# A VHH nanobody against a DUF3263 domain protein from Kocuria

## Target and site

The target is a DUF3263 domain-containing protein from the bacterium *Kocuria*; DUF marks a domain family of unknown function. The sequence used here may be only one domain of the full protein.

Target sequence: MTTTTEEHPTALAGDAPDVLDEFERAMLDLEGQRFKYAGIKRDAITKLMVEHGYRDHSPDIRFYQILNTLIERPAAWEYAPALMKRLAEKRSL

The binder is a nanobody (VHH), a single antibody domain that reaches its target mainly through three loops, CDR1, CDR2 and CDR3.

Starting binder sequence: QVQLVESGGGLVQAGGSLRLSCAASGFTKRPFLMAWYRQAPGKEREWVAAIYILSGEIKYADSVKGRFTISRDNAKNTVYLQMNSLKPEDTAVYYCYVFGEEEYWGQGTQVTVSA

Backbone model:
């Protein structure tokens, strides 16, 4: 399940450039968090996005646009495997 | 069953060019990442180039930037590695890699660059 062949590196082995930055990890942490009210989650998303220079009219839309690309990153699957599985399932038709 | 078939390797003189191909078949879901790795004799396998399918982002290892180009044929589910200005240090077995919830490896194609 987590085991690859003995001779092959995982997708993150060696000097691979596929490393989550602080922003990407914060996005995953926020999405994996439970919020009592949707407004609280939206405010947290907005704060995170603005802090990282995203001043779009709809920072929550931009958040989900970026978040949904993380399923293509092996590093995201190592960091938050359950979340990544749920996101990948939502994108399947 | 997923199959990855590399081709295009061979012997070339330093300064020359080669184009590697990887034909991917048997996928039931869209892959997320297609990449090339290489392994020289006595060394660990190292990442070379990647294309992220959903975003379209492309990344290269520093050692090959400006010399190698990864590209993809959307219609054929095929990924390519154009290798220019080849050096003897590029001599290795080149492996196709695909990630789509699971990872898959090709059998490899030998590239030998002579002085």
């Amino acid at each position: 399940m987590t085991t690859t062949t003995e001779e092959h590196p995982t997708a993150l082995a060696g000097d691979a450039p596929d490393v989550l930055d602080e922003f990407e990890r914060a996005m995953l942490d926020l999405e994996g968090q439970r919020f009592k009210y949707a407004g609280i989650k939206r405010d947290a998303i907005t704060k995170l996005m603005v802090e990282h220079g995203y001043r779009d009219h709809s920072p929550d839309i931009r958040f989900y646009q970026i978040l949904n690309t993380l399923i293509e990153r092996p590093a995201a699957w190592e960091y938050a495997p359950a979340l990544m599985k749920r996101l990948a399932e939502k994108r399947s038709l | 069953q997923v199959q990855l078939v590399e081709s295009g390797g061979g012997l070339v003189q330093a300064g020359g060019s080669l184009r590697l191909s990887c034909a991917a078949s048997g996928f039931t879901k869209r892959p997320f990442l297609m990449a090339w790795y290489r392994q020289a004799p006595g060394k660990e396998r190292e990442w070379v180039a990647a294309i992220y399918i959903l975003s379209g982002e492309i990344k290269y290892a520093d050692s090959v930037k400006g010399r190698f180009t990864i590209s993809r044929d959307n219609a054929k589910n095929t990924v390519y590695l154009q290798m220019n200005s080849l050096k003897p240090e590029d001599t290795a077995v080149y492996y196709c890699y695909v990630f789509g919830e699971e990872e898959y490896w090709g059998q490899g194609t030998q590239v030998t660059v002579s002085a």

Numbering is sequential along each chain, not an antibody scheme. All structures and binding outcomes described here are computed, and none has been measured in a laboratory.

The starting design sits on a mixed surface of the target. Ile71, Glu72, Pro74 and Trp77 lie in helices, with Arg73 in a loop among them; Pro17 and His8 lie nearer the N-terminus. The surface therefore offers greasy and aromatic patches beside charged groups. From the binder, Phe32 and Leu33 (CDR1) and Phe99 (CDR3) cover much of the nonpolar part, while CDR2 runs along Glu72. Each candidate below is compared with the current lead, which at first is this starting design.

## 1. S55N

Status of S55N: predicted affinity diminished versus the current lead. Binder Ser55, in CDR2, holds target Glu72 twice in the model, with one hydrogen bond from its backbone and another from its side chain. Asn55 is also polar, but the model cannot place it reliably. The likely problem is size: Asn is larger than Ser at a closely held spot. Ser55 stays.

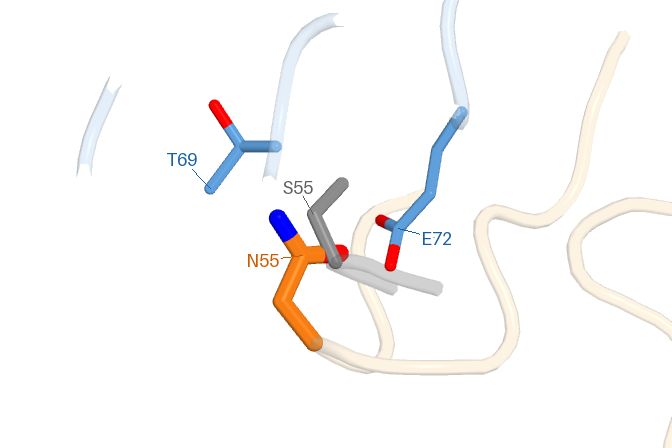
S55N in close-up, with the old side chain gray, the new one orange, and target residues Thr69 and Glu72 blue. The close-ups each come from a single predicted structure, whose polar contacts are dashed; the text goes by what most predictions agree on, which may be fewer bonds.

## 2. E102K

Against the target, the E102K variant is predicted to perform worse than the current lead. Glu102 is in CDR3 and has no lasting contact with the target. The mutation reverses its charge, and no dependable placement emerges for Lys102. The contacts do not explain the drop. The lead keeps Glu102.

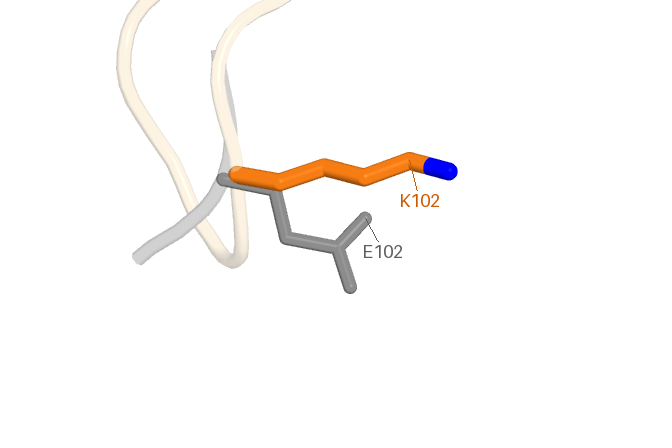
E102K laid onto the earlier design's pose, where no target residue is close enough to be drawn.

## 3. Y52F

Y52F, when placed in the current lead, is predicted to shift binding to the target unfavorably. Tyr52, in CDR2, lies against target Glu72 and Arg73. Phe52 keeps the aromatic ring but drops the hydroxyl, and its position in the complex is uncertain. A purely nonpolar ring probably suits these two charged neighbors less well. Tyr52 remains in the lead.

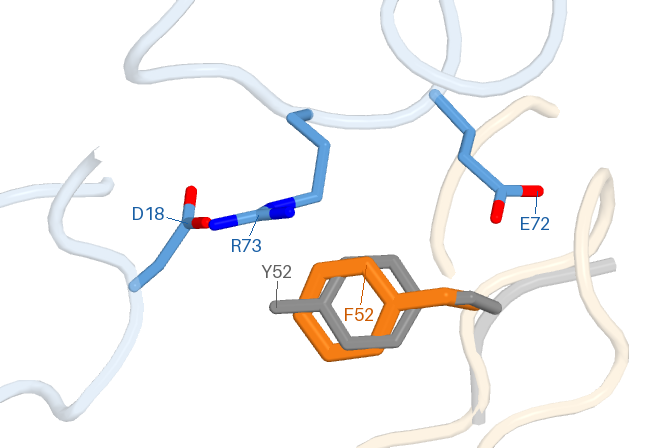
Y52F laid onto the earlier design's pose, beside target residues Asp18, Glu72 and Arg73.

## 4. I53V

Status of I53V: predicted affinity about the same as the current lead's. Ile53 is a CDR2 residue that only grazes target Glu72, and Val53 does likewise, although the modelled pose moves somewhat. Both side chains are nonpolar and differ little in size, so a small effect is plausible where contact is this light. The mutation is not carried forward.

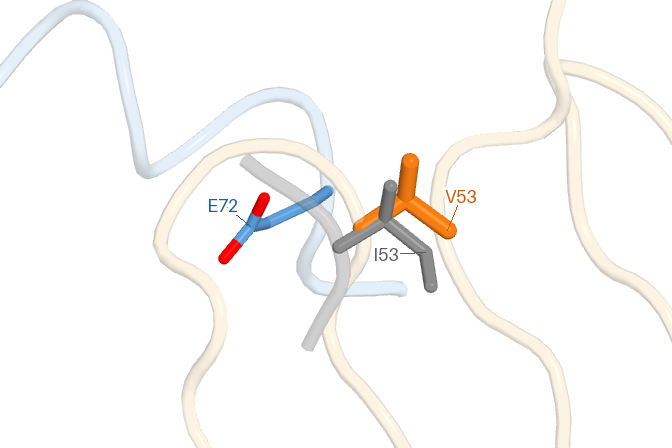
I53V in close-up at target residue Glu72.

## 5. E103H

Against the target, the E103H variant is predicted to perform far better than the current lead. Glu103, in CDR3, makes slight contact with target Thr10 and Ala11; His103 instead lightly meets Pro74. The larger change is elsewhere: the pose shifts, and framework Trp47 now rests on Asp15 and Ala16. Binder Asp62 also comes near Asp15, an unfavorable pairing of like charges. Much of the gain may come from the new pose rather than from His103 itself, whose own contact is minor. E103H is carried forward, and the design containing it is the new lead.

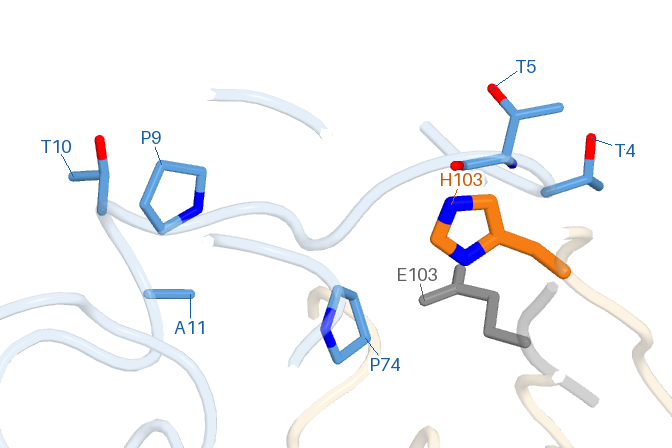
E103H in close-up, with target residues Thr4, Thr5, Pro9, Thr10, Ala11 and Pro74.

## 6. Y52L

Y52L, when placed in the current lead, is predicted to shift binding to the target strongly in the wrong direction. In this lead, the Tyr52 side chain hydrogen-bonds to the backbone of target Pro17 while also lying over Glu72 and Arg73. Leu52 cannot make that hydrogen bond, and the model gives it no trustworthy position. Losing the polar group is the probable cause. Tyr52 stays.

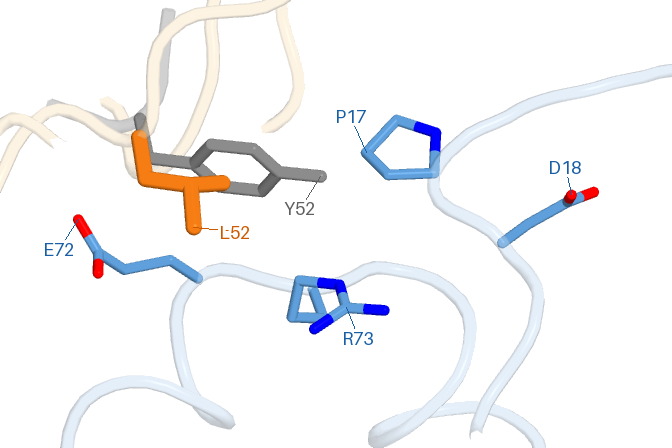
Y52L in close-up, with target residues Pro17, Asp18, Glu72 and Arg73.

## 7. Y52F

Status of Y52F, now tested in the lead that carries His103: predicted affinity greatly diminished versus the current lead. Tyr52 starts with the same hydrogen bond to the Pro17 backbone and the same contacts with Glu72 and Arg73. Phe52 retains the ring but not the hydroxyl, and again its placement is unclear. The result fits the idea that a wholly nonpolar side chain is a poor match here, even when aromatic. The lead is unchanged.

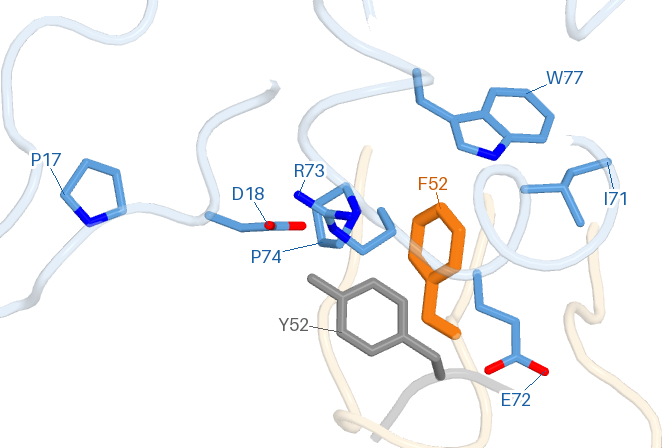
Y52F in the His103 background, with target residues Pro17, Asp18, Ile71, Glu72, Arg73, Pro74 and Trp77.

## 8. F32K

Against the target, the F32K variant is predicted to perform worse than the current lead. Phe32, in CDR1, covers target Ile71, Glu72 and Trp77. Lys32 still lies along Ile71 and Glu72 but no longer reaches Trp77. The pose also shifts: Trp47 leaves Asp15, Leu54 trades Ile71 for Glu72, and Trp105 gains Pro9. A charged, flexible chain is probably a weak substitute for an aromatic ring near Ile71 and Trp77. Phe32 is kept.

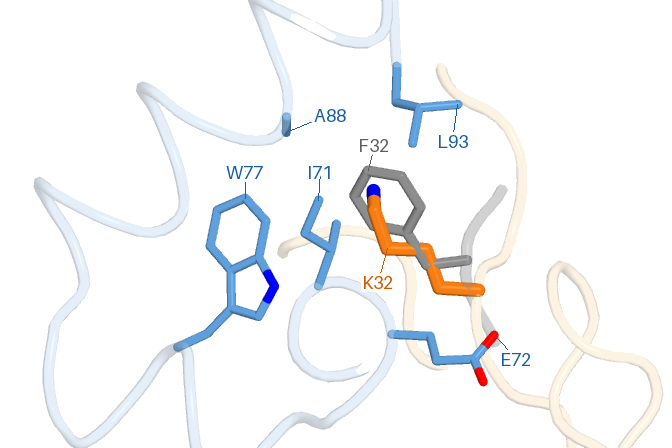
F32K in close-up, with target residues Ile71, Glu72, Trp77, Ala88 and Leu93.

## 9. L33F

L33F, when placed in the current lead, is predicted to shift binding to the target unfavorably. Leu33, in CDR1, sits against target Pro74, and so does Phe33. Around it, however, the pose changes: Phe99 loses Glu72, while Leu54 gains Glu72 and Trp105 gains Pro9. The close contact between Asp62 and Asp15 also disappears, which should help if anything. The bulk of Phe may be what disturbs the fit. Leu33 stays in the lead.

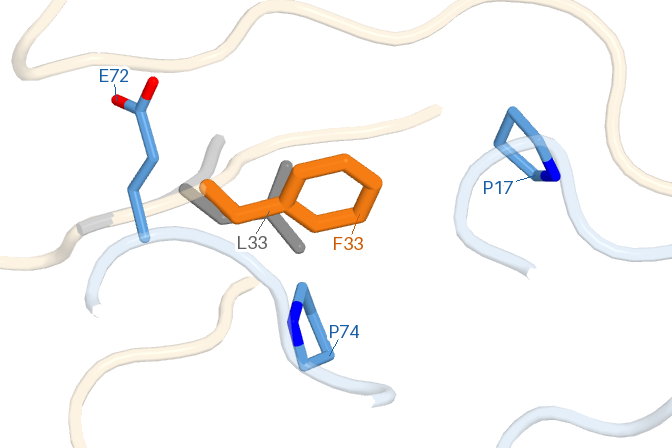
L33F in close-up, with target residues Pro17, Glu72 and Pro74.

## 10. Y52T

Status of Y52T: predicted affinity improved over the current lead. Thr52 gives up the hydrogen bond to the Pro17 backbone and the contact with Arg73, but still touches Glu72. The pose rearranges around it. The Ile53 backbone now hydrogen-bonds to Glu72, Leu54 moves from Ile71 to Glu72, and Leu33 moves from Pro74 to Pro17. Asp62 also no longer crowds Asp15. A small side chain that keeps a hydroxyl may let CDR2 settle better against Glu72. Y52T joins E103H in the new lead.

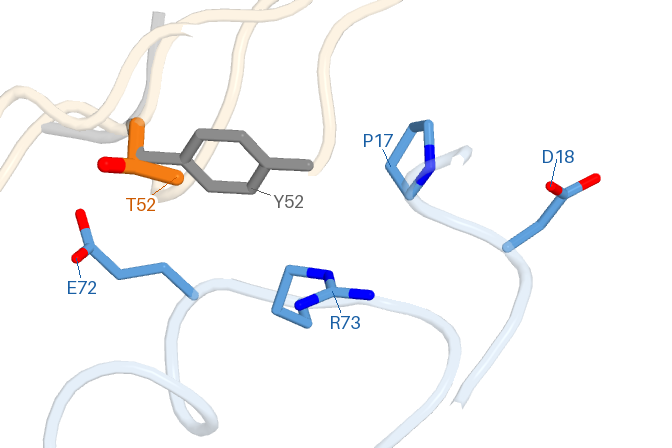
Y52T in close-up, with target residues Pro17, Asp18, Glu72 and Arg73.

## 11. L33Q

Against the target, the L33Q variant is predicted to perform far worse than the current lead. Leu33 now rests on target Pro17, a nonpolar contact. Gln33 is similar in length but polar, and the model finds no settled position for it. Placing a polar group against proline, with no new hydrogen bond seen in return, is a likely cost. The lead retains Leu33.

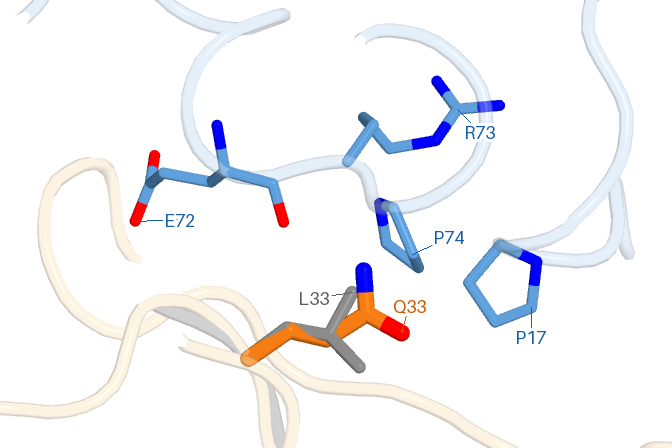
L33Q laid onto the earlier design's pose, with target residues Pro17, Glu72, Arg73 and Pro74.

## 12. K59W

K59W, when placed in the current lead, is predicted to shift binding to the target strongly for the worse. Lys59, in CDR2, forms a salt bridge with target Asp15 in this pose, whereas in the starting design it lay near the like-charged Arg73. Trp59 has no positive charge to offer Asp15, and its modelled position is unreliable. Loss of the charge pairing is the simplest explanation. Lys59 stays.

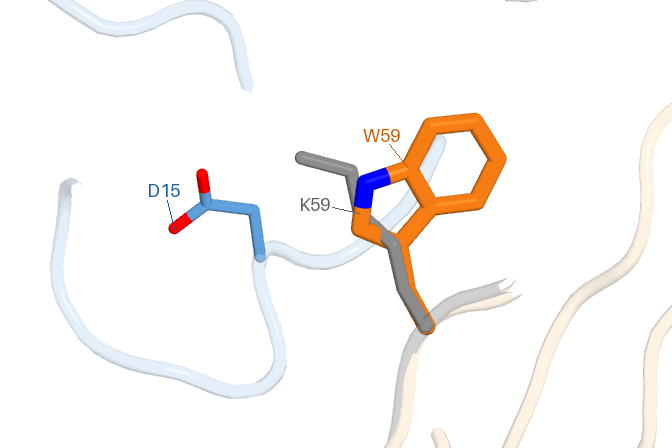
K59W laid onto the earlier design's pose, beside target residue Asp15.

## 13. Y97F

Status of Y97F: predicted affinity greatly diminished versus the current lead. Tyr97, in CDR3, lies against target Pro74. Phe97 differs only by the missing hydroxyl, yet the model cannot settle it in place. No hydrogen bond from Tyr97 to the target is seen, so the contacts do not account for so large a drop. The lead keeps Tyr97.

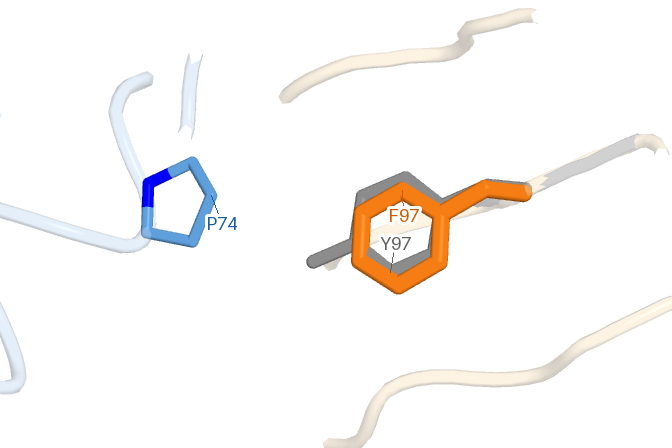
Y97F laid onto the earlier design's pose, beside target residue Pro74.

## 14. F99M

Against the target, the F99M variant is predicted to perform far worse than the current lead. Phe99, in CDR3, is a broad contact point, touching target Glu72, Arg73, Pro74 and Trp77. Met99 is also nonpolar but lacks a ring, and its placement cannot be trusted. An aromatic face probably suits Pro74 and Trp77 better than a flexible chain. Phe99 remains.

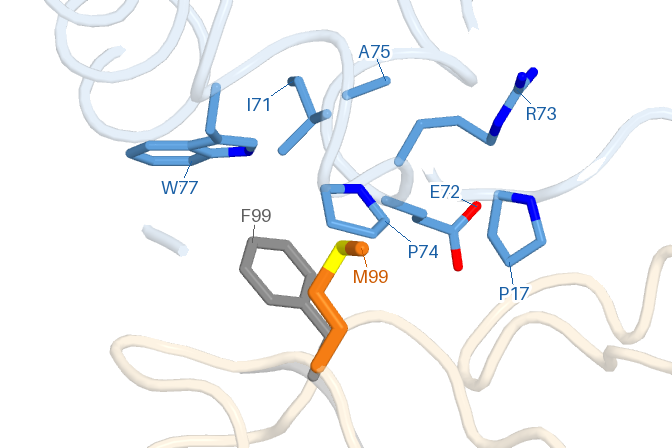
F99M laid onto the earlier design's pose, with target residues Pro17, Ile71, Glu72, Arg73, Pro74, Ala75 and Trp77.

## 15. G100R

G100R, when placed in the current lead, is predicted to shift binding to the target favorably. Gly100, in CDR3, has no side chain and no steady contact with the target. The Arg100 side chain reaches the backbone of target Leu93 and hydrogen-bonds to it. This added polar contact is a reasonable source of the gain. G100R is carried forward, so the new lead holds E103H, Y52T and G100R.

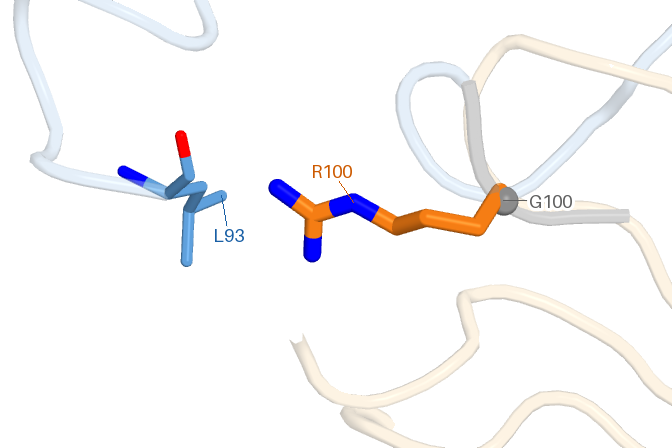
G100R in close-up at target residue Leu93.

## 16. F32K

Status of F32K, retested in the lead with Thr52 and Arg100: predicted affinity greatly diminished versus the current lead. Phe32 now touches target Leu93 as well as Ile71, Glu72 and Trp77. Lys32 has no dependable position in the model. Replacing an aromatic ring with a charged chain at this largely nonpolar patch probably forfeits more than Glu72 can repay. Phe32 stays.

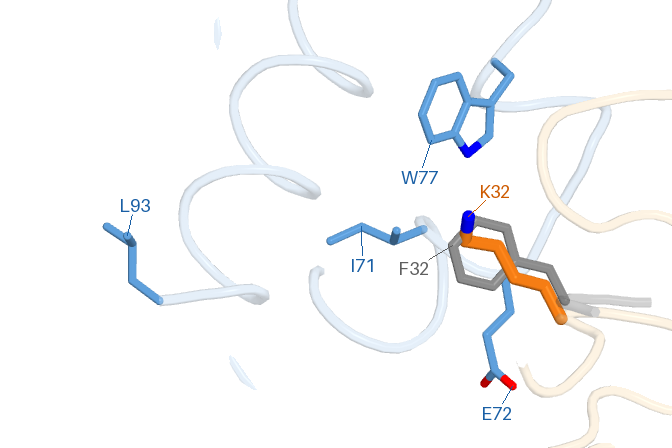
F32K in the later background, with target residues Ile71, Glu72, Trp77 and Leu93.

## 17. E101L

Against the target, the E101L variant is predicted to perform on par with the current lead. Glu101, in CDR3, lies against target Trp77, and Leu101 does the same. The neighboring Arg100, however, loses its hydrogen bond to the Leu93 backbone. A nonpolar side chain beside Trp77 may offset that loss, though the contacts cannot prove it. E101L is not carried forward.

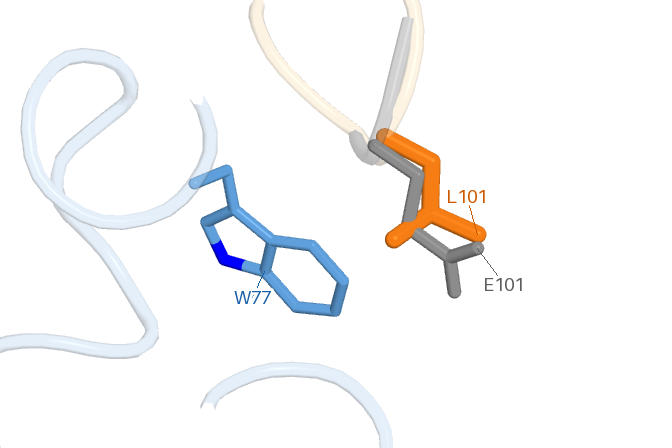
E101L in close-up at target residue Trp77.

## The best design

The overall best is the lead carrying Y52T, G100R and E103H. It is predicted to bind far better than the starting design, and confidence in its modelled interface is moderate.

Final binder sequence: QVQLVESGGGLVQAGGSLRLSCAASGFTKRPFLMAWYRQAPGKEREWVAAITILSGEIKYADSVKGRFTISRDNAKNTVYLQMNSLKPEDTAVYYCYVFREEHYWGQGTQVTVSA

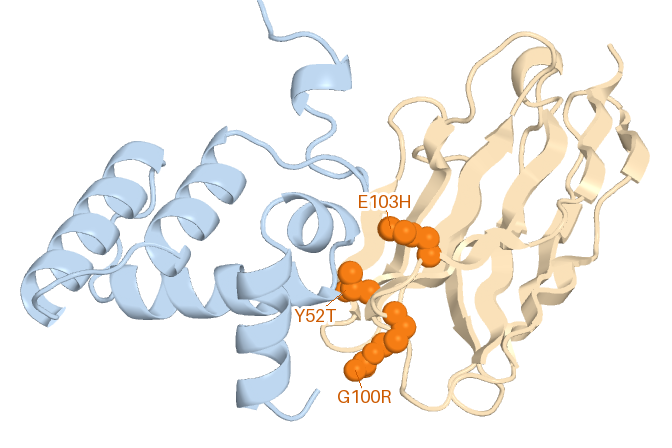
The whole final complex, with the target pale blue, the binder pale orange, and the side chains that differ from the start shown as orange spheres.

## What this target wants from a binder

The predictions favor a nonpolar, partly aromatic core framed by a few well-placed polar contacts. At position 32, they favor Phe over Lys against Ile71, Trp77 and Leu93. At 99, they favor Phe over Met near Pro74 and Trp77. Position 33 favors Leu: Phe appears too bulky and Gln too polar. Tyr97 is preferred to Phe, for reasons the contacts leave open.

CDR2 should stay close to Glu72. Position 52 favors a side chain with a hydroxyl, with compact Thr ahead of Tyr and both ahead of Phe or Leu. Ser55 is preferred to the larger Asn. Ile53 tolerates Val, at least in the starting design, before its backbone bond to Glu72 appears. Lys59 is worth keeping for its charge pairing with Asp15, which Trp cannot replace.

In CDR3, Arg at 100 is favored over Gly and can reach the Leu93 backbone, but E101L loses that bond without a predicted penalty, so its exact worth is uncertain. Position 101 accepts Glu or Leu beside Trp77. His103 is strongly favored over Glu, though its benefit may come through the shifted pose. Lys at 102 is best avoided, even without a clear contact to explain why.

Overall, the predictions advise against putting charged or polar groups into the nonpolar core, stripping the hydroxyl from position 52, or giving up the positive charge facing Asp15.